A lone tryptophan on a helix near the end of the chain marks this site on bacterial SsrA-binding protein.

Target sequence: MSKPKPKQALTSYSKNKKAYHAYEILEKYEAGIVLTGEEVKSIRTGQSNLKGSFVDISGDEAFLNEAHISRYKFSSNKDYNPTRKRKLLLHIKEILKISQAIAQKGVTAIPLEFYGKGHLIKMEIGICRGKKLYDKRETLKKRDQEMEIKIQLKRWQR

Starting design, a minibinder of 83 residues: GEEGEEEEEEDEEKEEKLEIIQPEIISLRNQIKTLKRLLEKVESMEVSSKRGKKKQKKFKRMIKKLLKEKEEYLEYLKKERNQ

Modelled complex:
Amino acid sequence: MSKPKPKQALTSYSKNKKAYHAYEILEKYEAGIVLTGEEVKSIRTGQSNLKGSFVDISGDEAFLNEAHISRYKFSSNKDYNPTRKRKLLLHIKEILKISQAIAQKGVTAIPLEFYGKGHLIKMEIGICRGKKLYDKRETLKKRDQEMEIKIQLKRWQR
Amino acid sequence: GEEGEEEEEEDEEKEEKLEIIQPEIISLRNQIKTLKRLLEKVESMEVSSKRGKKKQKKFKRMIKKLLKEKEEYLEYLKKERNQ
Repeated sequence: MSKPKPKQALTSYSKNKKAYHAYEILEKYEAGIVLTGEEVKSIRTGQSNLKGSFVDISGDEAFLNEAHISRYKFSSNKDYNPTRKRKLLLHIKEILKISQAIAQKGVTAIPLEFYGKGHLIKMEIGICRGKKLYDKRETLKKRDQEMEIKIQLKRWQR
Repeated sequence: GEEGEEEEEEDEEKEEKLEIIQPEIISLRNQIKTLKRLLEKVESMEVSSKRGKKKQKKFKRMIKKLLKEKEEYLEYLKKERNQ
């Protein structure tokens, strides 16, 4: 079975339009996202906002930070945090690539869009560079020294 | 709570700059926290051999250097945000 990837047939629930203007998008990834059923309902009714959000890597996992998904109107959960950190579902190879990219100065992983794919909600992630901040600044550290340290330390400690 | 606030406002160029800078500041703070925990882990390792102690000191130095570089960049970004 082939993997379909038709964006035209997919329903867009939220789009980070300002990111396309403010950033140079270097690369894109599609991620799954771990949501509660009520969060899914909120997203499908347009109650989400990606402005100011970003993707970060912790350990071998990727997380969506600062995205606003409103509390579902009929929810009984009074302790709901609309900007809670949410786990993203990506292949480990993709997590490593994103981790290496965002360790560079001026590079951030930015959520670009929530959309529907079947009964699931997916998110498009852009590896982004701010257009105004880095055009004159030299990128001195392209090597991923942080990852190298972690690898060498693991081997030393077993 | 007390959140709420928001305030103004007004310069379109400043707002656009803030939208770019703020996510990078938050991500960089998380990277710094991760490195600090790694440094604590290396500092807490019990190493008895002289060769092991040399490696432990090398790792501590490398992590501290990377932390200093990221903290300086964080300070730079904070100044850019304030403009």

All structures and binding effects described here come from computation, not measurement. Each round alters the baseline, the best design so far. Substitutions are always in the binder.

Round 1. What would you expect E24T, in the first helix, to do to binding?

Result: Probably weaken it. Binder Glu24 lies against target Gly106 and hydrogen-bonds to its backbone. Threonine may be too short to reach this loop, though the variant cannot be placed reliably. The baseline stays.

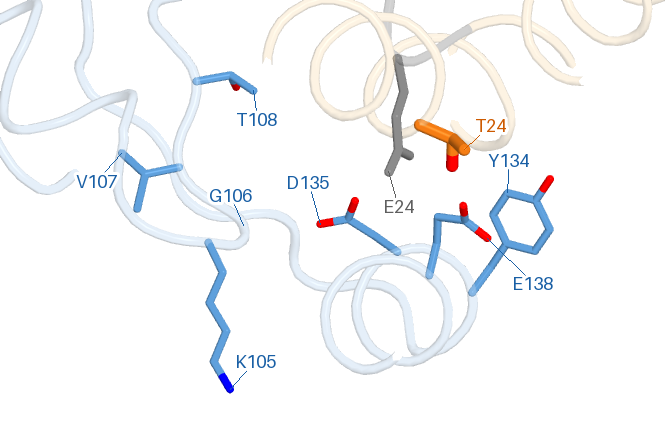
E24T near target Gly106 and Val107, with the old side chain gray, the new one orange and target residues blue. Each close-up shows one of several predicted models, with close polar atoms joined by dashes; only those that persist from model to model count as bonds in the text.

Round 2. Is M62W, in the second helix, expected to increase affinity?

Result: No; little change is expected. Binder Met62 rests on target Ile149, whereas tryptophan leans on target Gln145, apparently an even trade. Methionine stays.

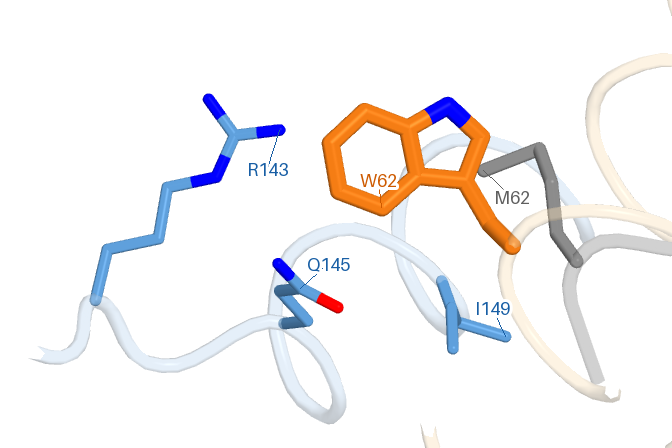
M62W beside target Gln145 and Ile149.

Round 3. Is a variant with E19F in the first helix and Y76E in the second predicted to bind more weakly than the baseline, or more strongly?

Result: More strongly, most likely. Binder Glu19 forms salt bridges with target Lys18 and Lys51. Phenylalanine instead nestles against those lysines and target Ala19, Ala22 and Tyr23, with a backbone hydrogen bond to Tyr23. Lysine's long hydrocarbon stem may help this patch suit a nonpolar ring. Binder position 76 has no lasting contact before or after, but neither substitution is tested alone. Both are kept.

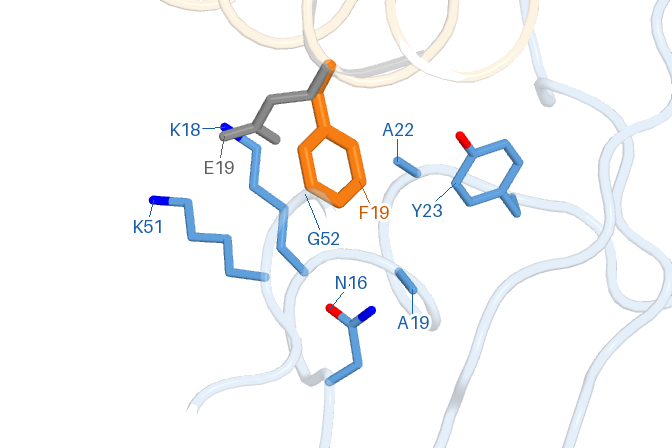
E19F among target Lys18, Ala22, Tyr23 and Lys51.

Round 4. What, if anything, would you expect M62R to do to binding strength?

Result: Probably weaken it greatly. Binder Met62 covers target Ile149, and the arginine variant has no dependable placement, so its contacts cannot explain the drop. The baseline stands.

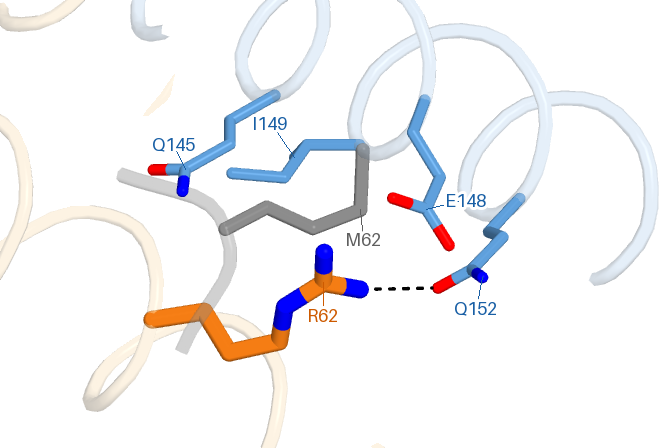
M62R near target Glu148, Ile149 and Gln152.

Round 5. Are E15D in the first helix and L66M in the second expected to raise affinity?

Result: No; it is expected to stay about level. Binder Glu15 forms a salt bridge with target Lys18, which the shorter aspartate only grazes. Binder Met66 keeps leucine's contact with target Glu146 and adds target Ile149. Loss and gain may cancel, or both may be minor. Neither is kept.

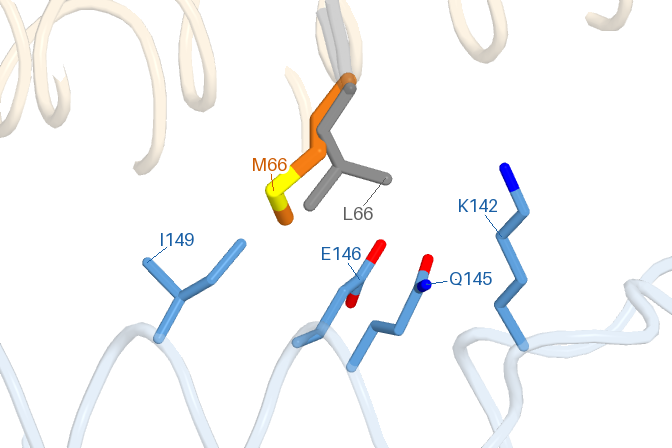
L66M beside target Glu146 and Ile149.

Round 6. Would I26R with K41E, both in the first helix, make predicted binding weaker or stronger?

Result: Stronger, most likely. Binder Arg26 lies on target Phe54, as isoleucine does, and adds a salt bridge to target Glu66. A long stem with a charged tip plausibly suits a ring beside an acid. Binder position 41 loses a faint touch on target Gln157, while binder Ile20 and Pro23 ease off target Leu133 and Phe54, respectively. The gain belongs to the pair, and both join the baseline.

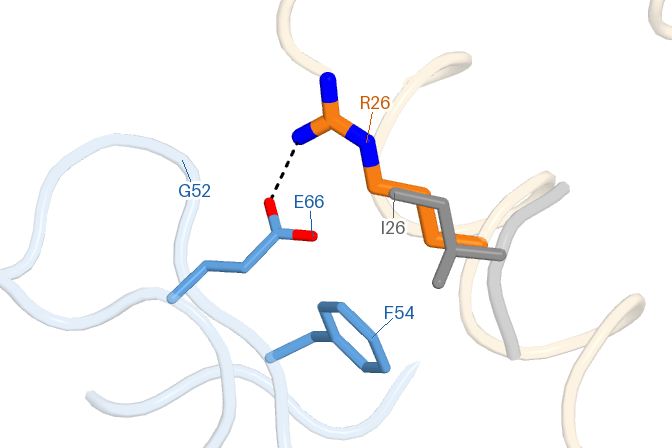
I26R with target Gly52, Phe54 and Glu66.

Round 7. What effect would you expect from E24N?

Result: Weaker binding is predicted. Binder Asn24 only brushes target Gly106, Val107 and Thr108, losing glutamate's hydrogen bond to the Gly106 backbone. As with threonine, reach or charge may be lacking. Glutamate stays.

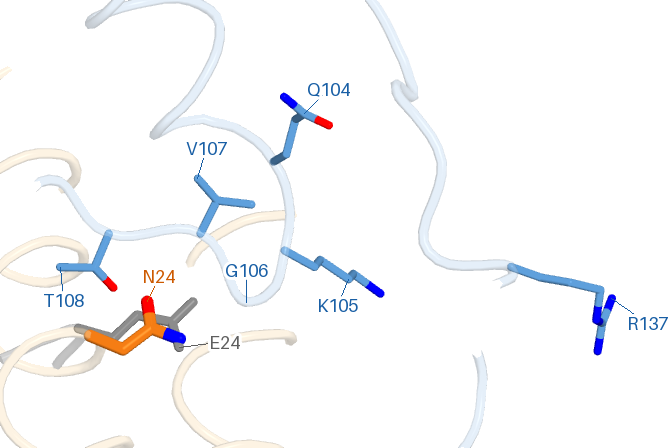
E24N near target Gly106, Val107 and Thr108.

Round 8. Is E24N expected to increase affinity when joined by Y73L in the second helix?

Result: No; a large decrease is expected. Binder Glu24 and Tyr73 both hydrogen-bond to the backbone of target Gly106, and the tyrosine rests on target Lys105. In the variant the binder shifts: its Asn24 meets target Asp135 and Leu140, its Leu73 meets target Thr139, and its Phe19 leaves target Lys18, Ala19 and Ala22. The original loop contacts may therefore hold the binder in register. Neither substitution is kept.

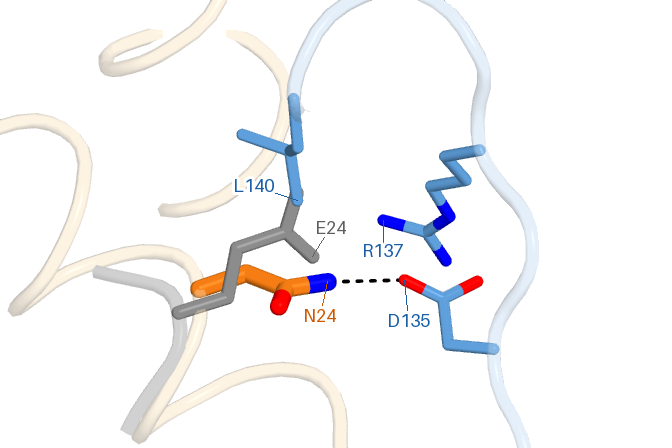
E24N near target Asp135 and Leu140, with the old binder laid onto the new pose.

Round 9. Is F19Y, with V47Y in the loop between the helices, predicted to bind more weakly or more strongly than the baseline?

Result: More weakly, most likely. Binder Tyr19 gains hydrogen bonds to target Asn16 and the backbone of target Ala19, but loses target Lys51. Binder Tyr47 touches target Trp156, as valine does. Elsewhere, binder Leu35, Met45 and Gln56 lose contact with target Glu146, Leu153 and Trp156, respectively, perhaps outweighing the new bonds. Both substitutions are dropped.

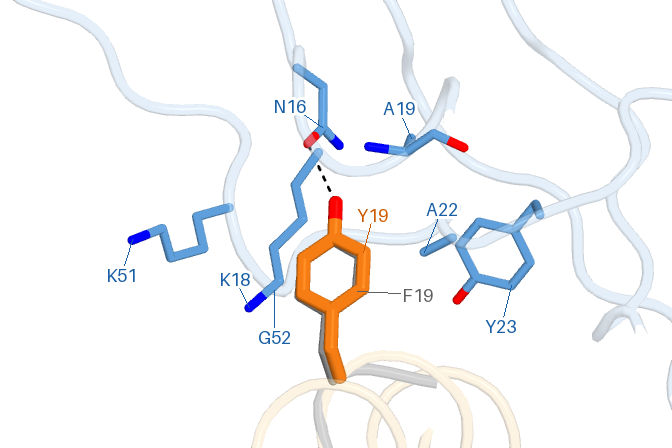
F19Y among target Asn16, Ala19 and Lys51.

Round 10. What would you expect P23V, in the first helix, to do?

Result: It is predicted to strengthen binding. Binder Pro23 only skims the target, whereas valine settles against target Gly52. Binder Phe19 and Arg26 now reach that glycine too, although Phe19 leaves target Ala19 and Ala22. Glycine's lack of a side chain allows a close approach, and removing proline may also steady the helix. Valine enters the baseline.

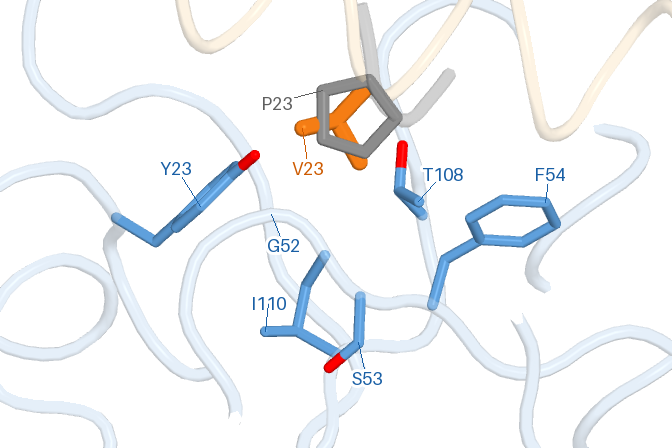
P23V beside target Gly52, Ser53 and Phe54.

Round 11. Are E13L and E24K, both in the first helix, expected to improve affinity?

Result: No; a steep fall is expected. The pair removes binder Glu13's salt bridge to target Lys132 and reverses the charge facing target Gly106. Either could be costly, but no trustworthy arrangement emerges and their effects are not separated. Both glutamates stay.

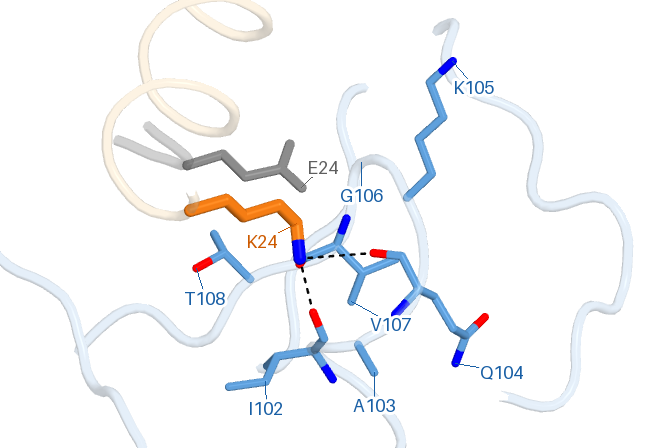
E24K near target Lys105 and Gly106.

Round 12. Would N30T with L35A, both in the first helix, be expected to weaken or strengthen binding?

Result: Probably neither. Binder Thr30 touches target Phe54 and Asp56 but lacks asparagine's hydrogen bonds to target Asp56 and Asn65. Binder Ala35 replaces leucine's packing against target Glu146 with a backbone hydrogen bond. The exchanges seem to balance, and the baseline is unchanged.

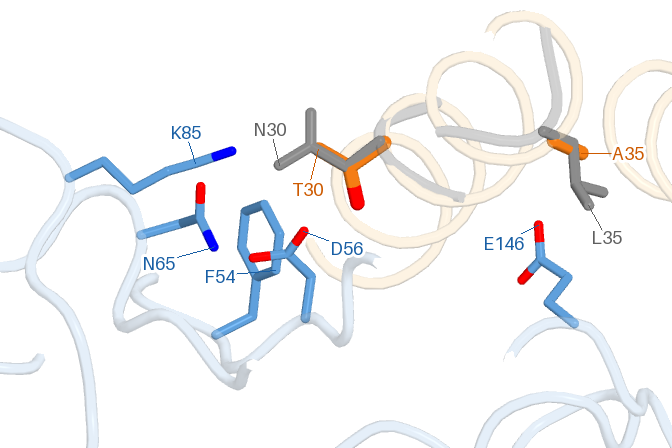
N30T and L35A with target Phe54, Asp56, Asn65 and Glu146.

Round 13. What are F19I and R26V, together with F59W in the second helix, expected to do to binding?

Result: Probably weaken it sharply. In the baseline, binder Phe19 covers target Lys18, Lys51 and Gly52, binder Arg26 pairs with target Glu66, and binder Phe59 fits among target Ile149, Gln152, Leu153 and Trp156. Isoleucine and valine may fall short, and tryptophan may crowd its site. With no reliable placement, the cause stays open. None is kept.

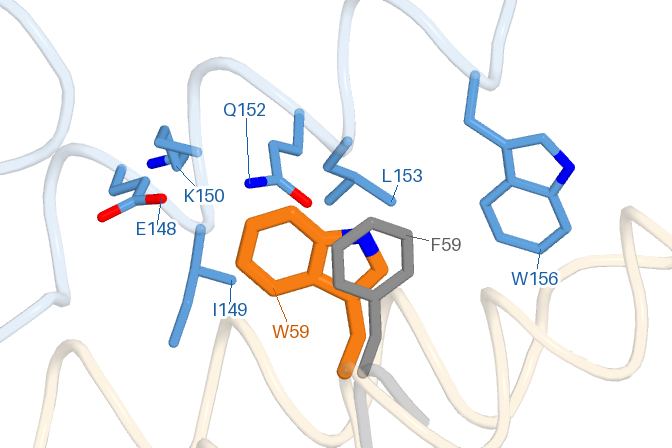
F59W near target Ile149, Leu153 and Trp156, with the variant laid onto the earlier pose.

Round 14. Is R26F expected to increase affinity?

Result: No; a large decrease is expected. Binder Phe26 touches target Phe54, Asp56 and Asn65, but cannot reproduce arginine's salt bridge to target Glu66 or its hydrogen bond to the backbone of target Gly52. The binder shifts, pulling its Phe19 off target Lys18 and Lys51. Packing alone seems a poor replacement for the polar tip, and arginine stays.

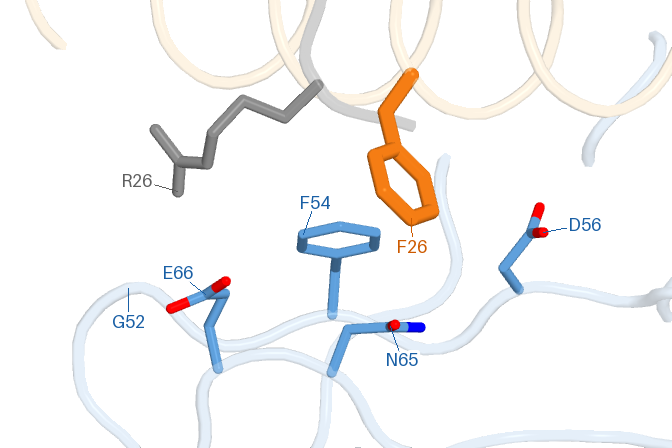
R26F among target Phe54, Asp56, Asn65 and Glu66.

Round 15. Would E16D in the first helix, with M62R and K70R in the second, make predicted binding weaker or stronger?

Result: Stronger, most likely. Binder Asp16 keeps glutamate's hydrogen bond to target His21, loses the one to the backbone of target Ala22, and gains a salt bridge with target Lys18. Binder Arg62 retains methionine's contact with target Ile149, adding a salt bridge to target Asp144 and a hydrogen bond to target Gln152. Binder Lys70 only grazes target Ala103, whereas arginine bonds to the backbone of target Asp144, despite the like charge of target Arg143 nearby. M62R alone fares badly on an earlier baseline, so its effect apparently depends on the surrounding sequence. All three are kept, with no single one credited.

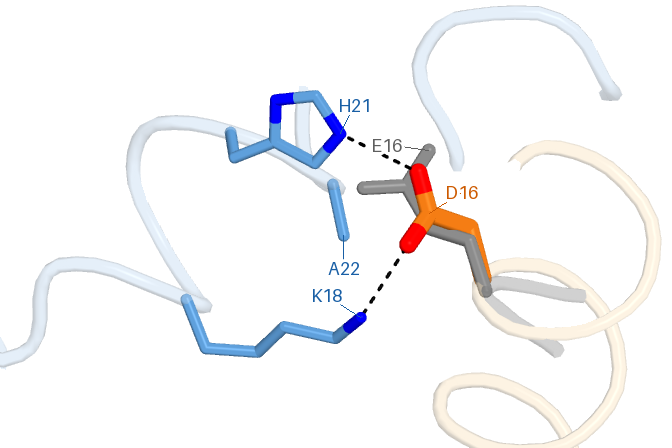
E16D beside target Lys18, His21 and Ala22.

This variant is the best overall and is predicted to bind far better than the start. It carries E16D, E19F, P23V, I26R, K41E, M62R, K70R and Y76E.

Final sequence: GEEGEEEEEEDEEKEDKLFIIQVEIRSLRNQIKTLKRLLEEVESMEVSSKRGKKKQKKFKRRIKKLLKEREEYLEELKKERNQ

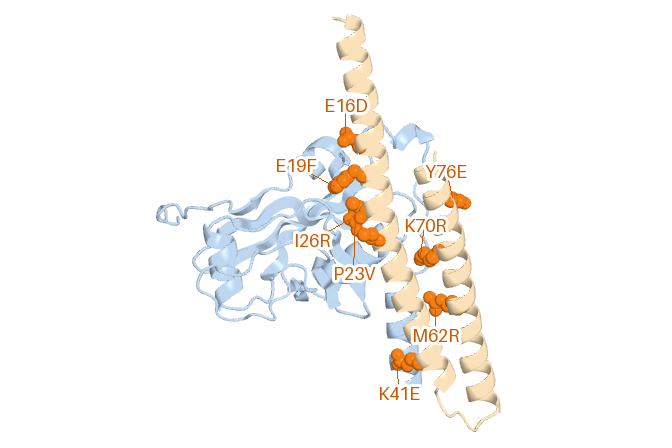
The final complex, with the target pale blue, the binder pale orange and side chains that differ from the start as orange spheres.

What does this target want from a binder?

Along the binder's first helix, the predictions favor a nonpolar ring at 19 against target Lys18 and Lys51, a compact valine at 23 against target Gly52, and arginine at 26 spanning target Phe54 and Glu66. They also favor keeping binder Glu24 and Tyr73 bonded to the backbone of target Gly106.

Binder Phe59 and its nonpolar neighbors cover target Ile149, Leu153 and Trp156. Binder Asp16, Arg62 and Arg70 are favored as a set, while binder Glu41 and Glu76 end up in modelled salt bridges with target Lys150 and Lys105. Binder positions 15, 30, 35 and 66 tolerate the paired changes tried.

The predictions argue against shortening binder Glu24, replacing binder Arg26 with a nonpolar side chain, or assuming that arginine at 62 helps on its own.